Scientist: What is the target?

Colleague: It is thiosulfate sulfurtransferase/rhodanese-like domain-containing protein 3, isoform X1, from Neoptera, possibly just one domain of it. The site is mostly helical, with nonpolar side chains bordered by charged ones.

Scientist: Here is the target sequence: MPWFGYVVPGRFQRSEIGPFITTRRTMSSTGSRDLHYDDIVSLSSKKEIILIDVREPDEIQETGKLPGSTHIPLGDVPNALNLNDGAFKEKYGIEKPGLDAPIVFSCRSGKRSNVALQKALALGFSNSRHYAGGWLDWEKNTK

And here is the starting design, a 63-residue minibinder: SFNELLNEMIKFVQELSKEFGLSSDEKDQVYYEVEQELSKNNPTLEDLEKEKKIQQKKIKKKQ

Modelled complex:
């Protein structure tokens, strides 16, 4: 098979260039802790975030959880984050996030995940963020 | 105590949703409105109880 080493002149063009991309502002949709579809795809594929879907069980039964996420219903988030490491891993199947962990909460529309985000921040999980568009945005971008 | 307020909010919205059969959009809106109220300066349990009554009244009128 021929190797396509895509050595394209100027190919090192990364997202940090392009003044239009770096200077484009979306006034109300850009918070320091708001993530969007492209962020979720990029960060999740690189395993740089811990994605938590906080929707209710019946929503998960209907659509499946957000791909790559761990399901923790919003009402369980306070108790989950207070479990010891062993109990958390036993219940949810992943290592309990440390206080500096890059947690990203997601729900249907971004409202419940913002609640989960505020709870996590109050408990000292200071690197937490949320997927502002949630499942609705994911579905729009993947259908 | 802020964590206690968040726990009470989550519990309230789940109970409200179960009692009145709220749609996903209605539940999201209640979470938003209560969270907005609790983001004001120095929220207390009394503030949350006041907001709970406001939300219950709103939902009852929509029925």
């Amino acid at each position: 098979m021929p190797w396509f080493g895509y050595v394209v002149p100027g190919r090192f063009q990364r997202s940090e260039i392009g003044p239009f991309i770096t200077t484009r502002r979306t006034m109300s949709s850009t918070g320091s802790r708001d993530l969007h579809y492209d962020d979720i795809v990029s960060l999740s594929s690189k395993k740089e975030i811990i994605l938590i879907d906080v929707r209710e069980p019946d929503e998960i039964q209907e659509t499946g959880k957000l791909p790559g996420s761990t399901h923790i219903p919003l009402g369980d988030v306070p108790n989950a984050l207070n479990l010891n490491d062993g109990a958390f891993k036993e219940k949810y199947g992943i290592e309990k996030p440390g206080l500096d962990a890059p947690i990203v909460f997601s729900c249907r529309s971004g409202k419940r995940s913002n609640v989960a985000l505020q709870k996590a921040l109050a408990l000292g999980f200071s690197n937490s963020r949320h997927y502002a568009g949630g499942w609705l945005d994911w579905e729009k971008n993947t259908k | 105590s802020f964590n206690e307020l968040l726990n009470e909010m989550i519990k309230f919205v789940q109970e409200l949703s179960k009692e009145f059969g709220l749609s996903s959009d209605e539940k999201d809106q209640v979470y938003y409105e209560v969270e907005q109220e609790l983001s004001k300066n120095n929220p207390t349990l009394e503030d949350l109880e006041k907001e709970k009554k406001i939300q219950q009244k709103k939902i009852k009128k929509k029925q």

How do they meet?

Colleague: All structures and binding changes here are computed by a model, not measured. The binder's first helix lies against target Leu74, Gly75, Pro78, Val115, Lys119 and Ala122. Its second helix also reaches Leu74 and Val115, along with the target's basic Arg108, Lys111 and Arg112.

Scientist: What does Tyr31Asn do, in the second helix?

Colleague: Computed binding goes down. The binder's tyrosine rests against target Leu74, Arg112 and Val115, while the asparagine variant has no reliable pose. A small polar side chain probably cannot cover the same surface.

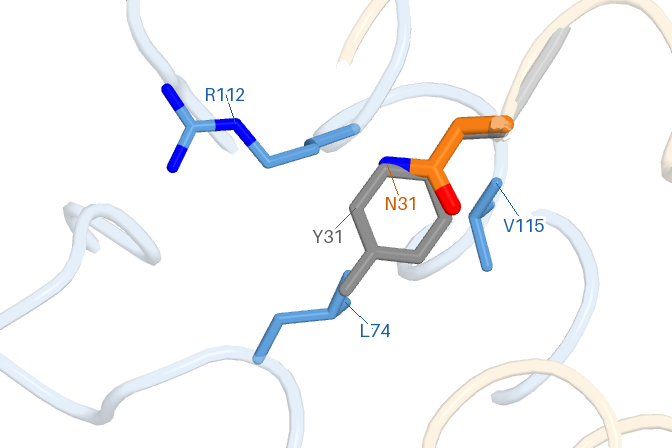
Tyr31Asn is overlaid on the earlier pose near target Leu74, Arg112 and Val115, with the old side chain gray, the new one orange and target residues blue. The close-ups each come from a single predicted structure, whose polar contacts are dashed; the text goes by what most predictions agree on, which may be fewer bonds.

Scientist: And Ile10Met, in the first helix?

Colleague: Predicted affinity decreases. Isoleucine nestles among target Leu74, Gly75, Pro78 and Val115, and with methionine the model cannot place the binder confidently. A longer, more flexible chain may suit this spot poorly, even though it is nonpolar.

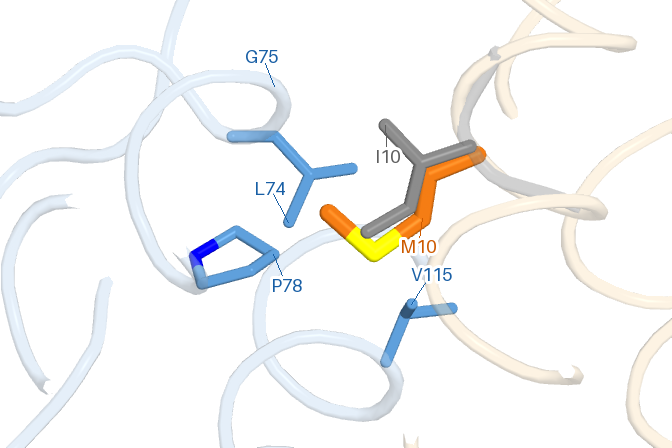
Ile10Met is overlaid on the earlier pose beside target Leu74, Gly75, Pro78 and Val115.

Scientist: What about Ile10Val?

Colleague: Computed binding is about the same. Of isoleucine's partners, valine keeps only target Leu74, and binder Asn3 loses its backbone hydrogen bond with target Lys119. Valine shares isoleucine's branching at the beta carbon, which may be why it is tolerated. The starting design remains the best design so far.

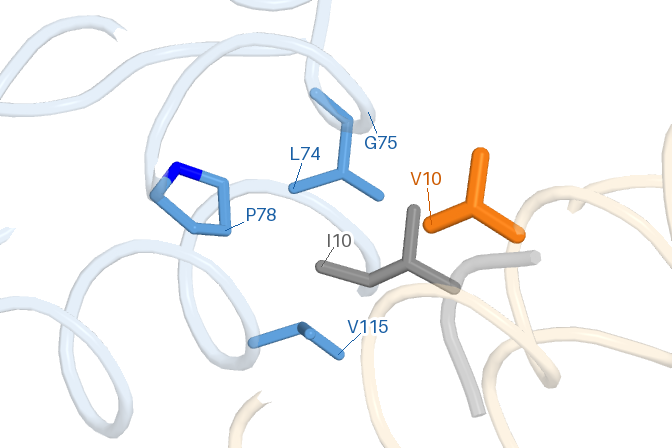
Ile10Val is shown with target Leu74, Gly75, Pro78 and Val115.

Scientist: How does Gln14Glu fare, further along that helix?

Colleague: Predicted affinity increases greatly, and the swap is carried forward. Glutamine only grazes target Glu56 and Gly75, whereas glutamate settles against Gly75, despite the like charge of Glu56 nearby. Binder Leu6 gains contact with target Gln118, and binder Lys27 forms a salt bridge with Glu56. Meanwhile, binder Ser24 and Glu35 draw away from target Arg108 and Val115, respectively. The interface may be better seated overall, but no single contact clearly explains the gain.

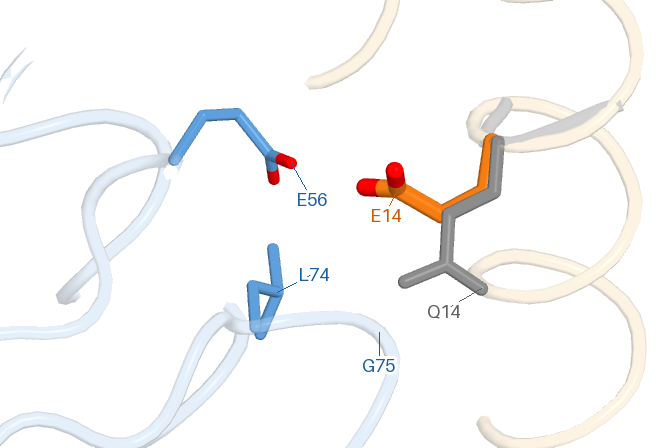
Gln14Glu is shown near target Glu56, Leu74 and Gly75, with the old binder overlaid on the new pose.

Scientist: What happens with Gln36Met, in the second helix?

Colleague: It is computed to be strongly unfavorable. Neither side chain has a lasting contact with the target, so the contacts leave this drop unexplained.

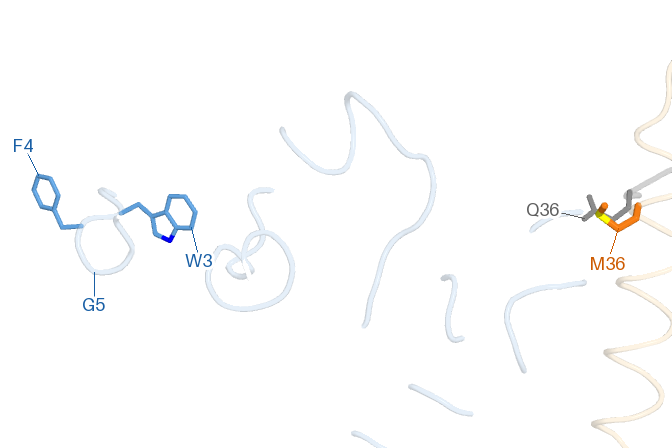
Gln36Met is shown with target Trp3, Phe4 and Gly5.

Scientist: And Asn7Asp, in the first helix?

Colleague: Computed binding goes up. Asparagine's hydrogen bond to target Lys119 becomes a salt bridge with aspartate. The two side chains are nearly the same size, so the benefit plausibly comes from adding a complementary charge in the same space. The best design so far is now Asn7Asp/Gln14Glu.

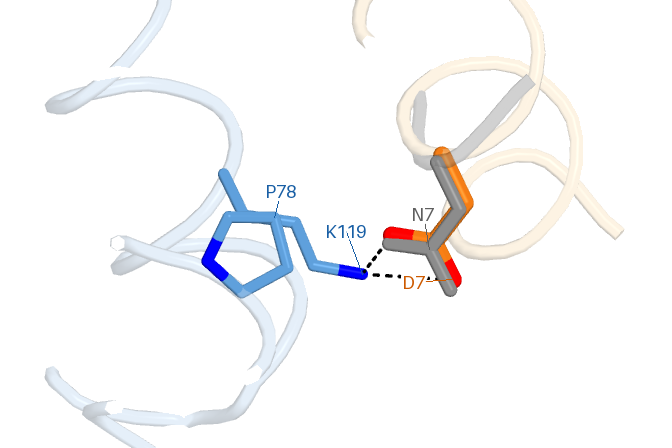
Asn7Asp is shown beside target Pro78 and Lys119.

Scientist: What does the model make of Glu35Leu?

Colleague: The swap is computed to be favorable and is kept. Glutamate, in the second helix, merely brushes target Asn114, Val115 and Gln118, while leucine sits firmly against them. A nonpolar side chain probably suits Val115 and the carbon portions of its neighbors better than a charged one. The pose also shifts, so the gain may not be purely local.

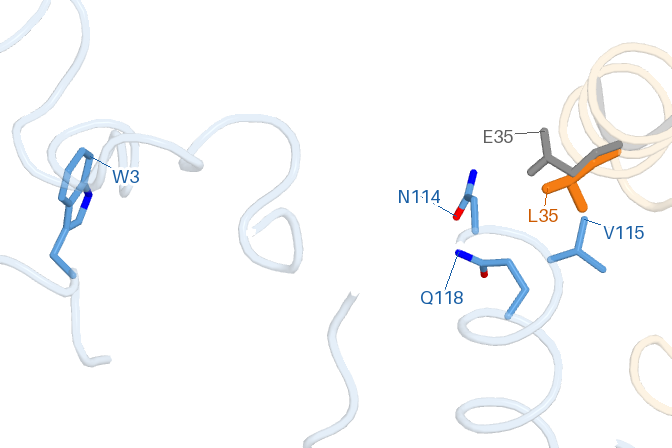
Glu35Leu is shown with target Trp3, Asn114, Val115 and Gln118.

Scientist: What about Lys53Arg, in the third helix?

Colleague: Predicted affinity is essentially unchanged. Both residues are positive, and neither engages the target. The best design so far stays Asn7Asp/Gln14Glu/Glu35Leu.

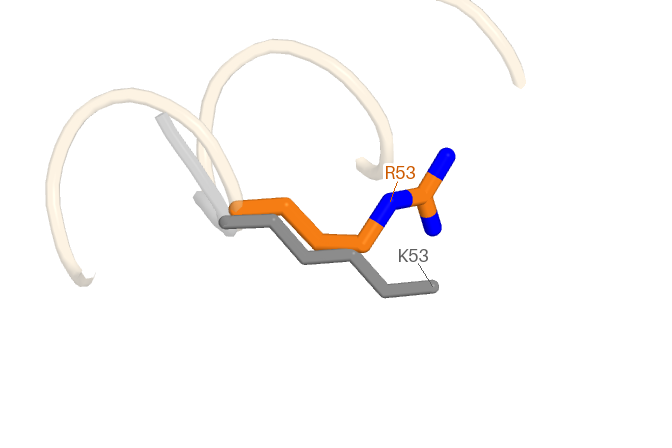
Lys53Arg is shown with no target residue close enough to draw.

Scientist: And Glu15Ser, in the first helix?

Colleague: It is computed to be neutral and is not kept. Although next to binder Glu14 in sequence, this position makes no stable target contact with either side chain.

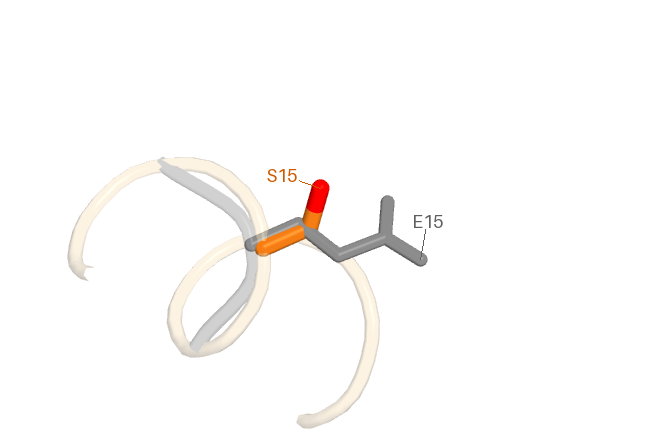
Glu15Ser is shown with no target residue within drawing range.

Scientist: How does Tyr32Phe do, in the second helix?

Colleague: Computed binding holds about level. Both rings lean on target Lys111, suggesting that the hydroxyl contributes little here. Tyrosine stays.

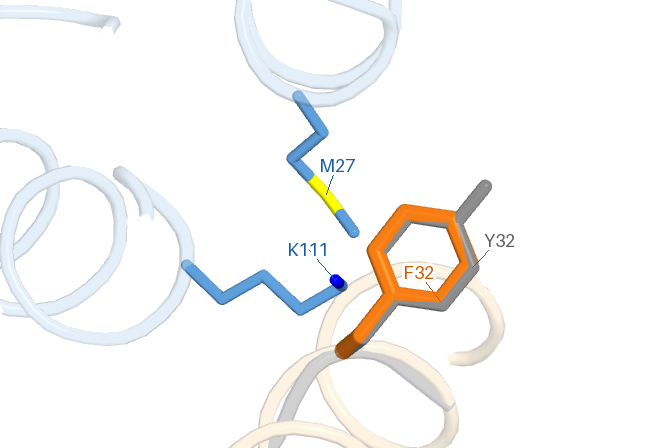
Tyr32Phe is shown near target Met27 and Lys111, with the old binder overlaid on the new pose.

Scientist: And Lys27Asn, in the same helix?

Colleague: Predicted affinity hardly moves, so lysine stays. Its salt bridge with target Glu56 disappears, and asparagine only skims target Arg112. Elsewhere, binder Ile10 gains contact with Leu74, binder Glu14 trades packing against Gly75 for a hydrogen bond to its backbone, and binder Ser24 trades a hydrogen bond with Glu59 for contact with Arg108. These adjustments may compensate, or the salt bridge may simply matter little.

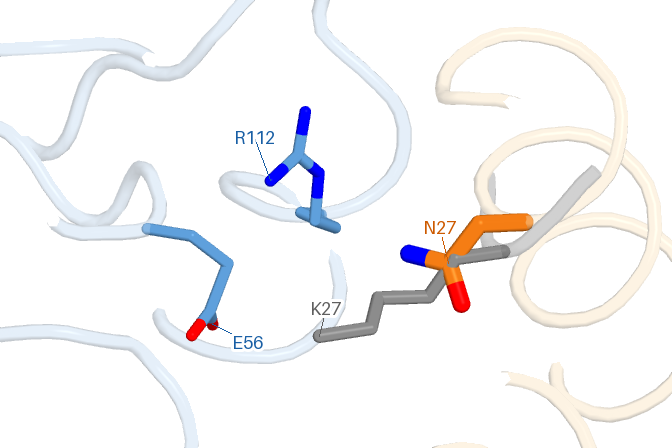
Lys27Asn is shown with target Glu56 and Arg112.

Scientist: What does Glu14Lys do?

Colleague: Computed binding goes down sharply. Lysine might seem a natural partner for target Glu56, but it forms no salt bridge there and scarcely reaches Gly75. Binder Lys27 also loses its bridge to Glu56, though the Lys27Asn variant tolerates that loss. Since glutamate outperforms both glutamine and lysine, a close approach to Gly75 may matter more than the neighboring charge.

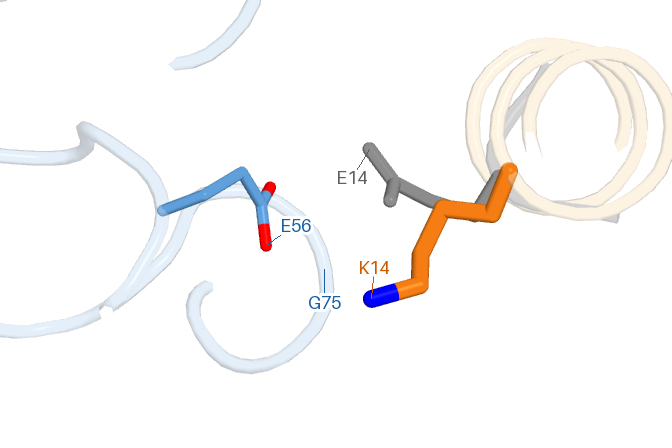
Glu14Lys is shown beside target Glu56 and Gly75.

Scientist: And Val34Ile, in the second helix?

Colleague: There is no real change in predicted affinity. Neither residue makes a persistent target contact, and the extra carbon is not carried forward.

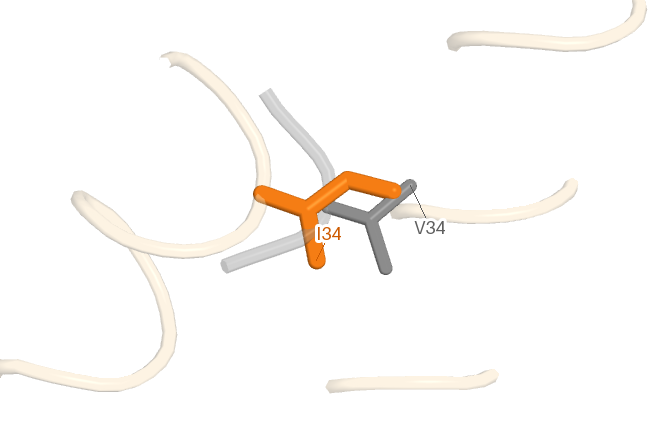
Val34Ile is shown with no target residue near enough to include.

Scientist: What about Asp28Asn?

Colleague: Predicted affinity decreases steeply. This second-helix aspartate hydrogen bonds to target Ser109, lies against Lys111 and Arg112, and forms a salt bridge with Arg112. The asparagine variant yields no dependable pose. Because the swap removes charge while preserving size, the negative charge probably anchors the binder to this basic patch.

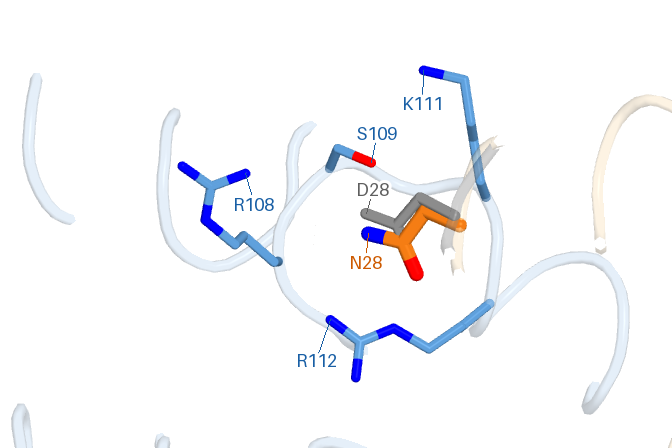
Asp28Asn is overlaid on the earlier pose near target Arg108, Ser109, Lys111 and Arg112.

Scientist: How does Ile10Leu compare?

Colleague: It is computed to be highly unfavorable. Leucine keeps isoleucine's contacts with target Pro78 and Val115 and adds Leu74, while binder Gln29 gains a hydrogen bond to target Lys111. However, binder Glu14 no longer rests against Gly75. Taken with the earlier methionine and valine variants, this suggests that position 10 needs a beta-branched shape, and that added contacts do not make up for losing it.

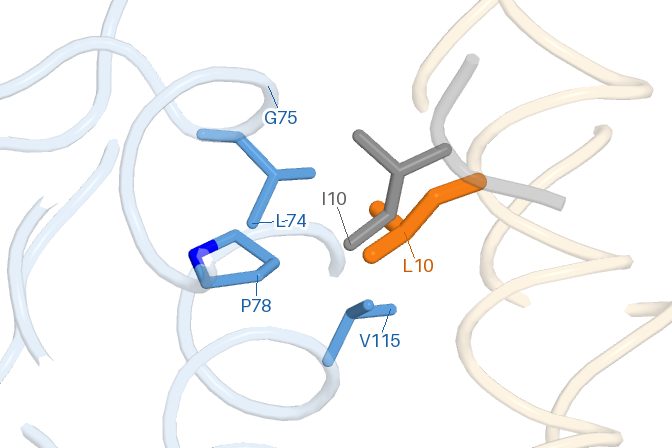
Ile10Leu is shown with target Leu74, Gly75, Pro78 and Val115.

Scientist: And Tyr31Phe?

Colleague: Computed binding goes down by a large margin. Phenylalanine touches target Leu74, Arg112 and Val115 just as tyrosine does, so the contacts do not reveal why. With asparagine also unfavorable, the position seems to need both the ring and its hydroxyl.

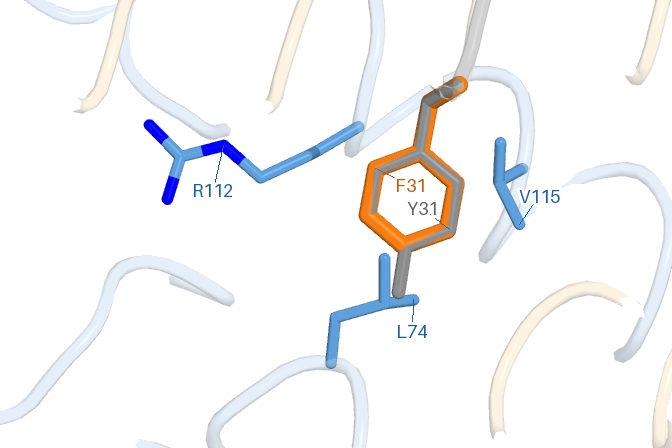
Tyr31Phe is shown near target Leu74, Arg112 and Val115, with the old binder overlaid on the new pose.

Scientist: Which design is best overall?

Colleague: It is Asn7Asp/Gln14Glu/Glu35Leu, with a confidently modelled interface and predicted affinity far above that of the start. Its sequence is: SFNELLDEMIKFVEELSKEFGLSSDEKDQVYYEVLQELSKNNPTLEDLEKEKKIQQKKIKKKQ

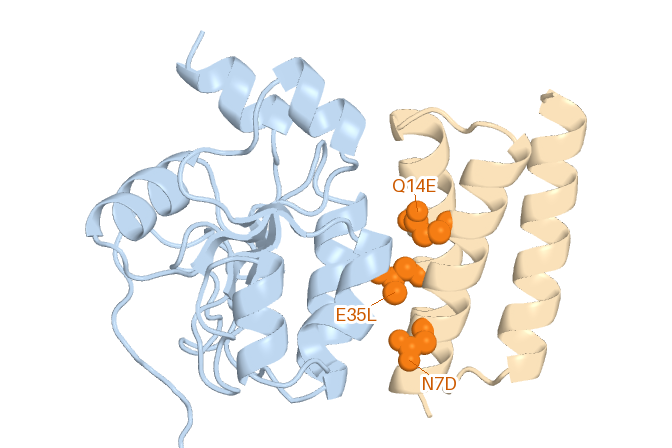
The final complex has the target in pale blue and the binder in pale orange, with side chains that differ from the start as orange spheres.

Scientist: So what does this target want from a binder?

Colleague: The predictions favor a nonpolar center around target Val115, flanked by acidic binder residues. In the center, that means beta-branched Ile10, Tyr31 with its hydroxyl, and Leu35. On the flanks, it means Asp7 facing target Lys119, Asp28 facing target Arg112 and Ser109, and Glu14 against target Gly75. Binder position 32 accepts either tyrosine or phenylalanine, and positions 15, 27, 34 and 53 tolerate the swaps tried.

The predictions argue against methionine or leucine at binder position 10, lysine at 14, removing the charge at 28, and asparagine or phenylalanine at 31. They also disfavor methionine at 36, even though that position has no lasting contact with the target.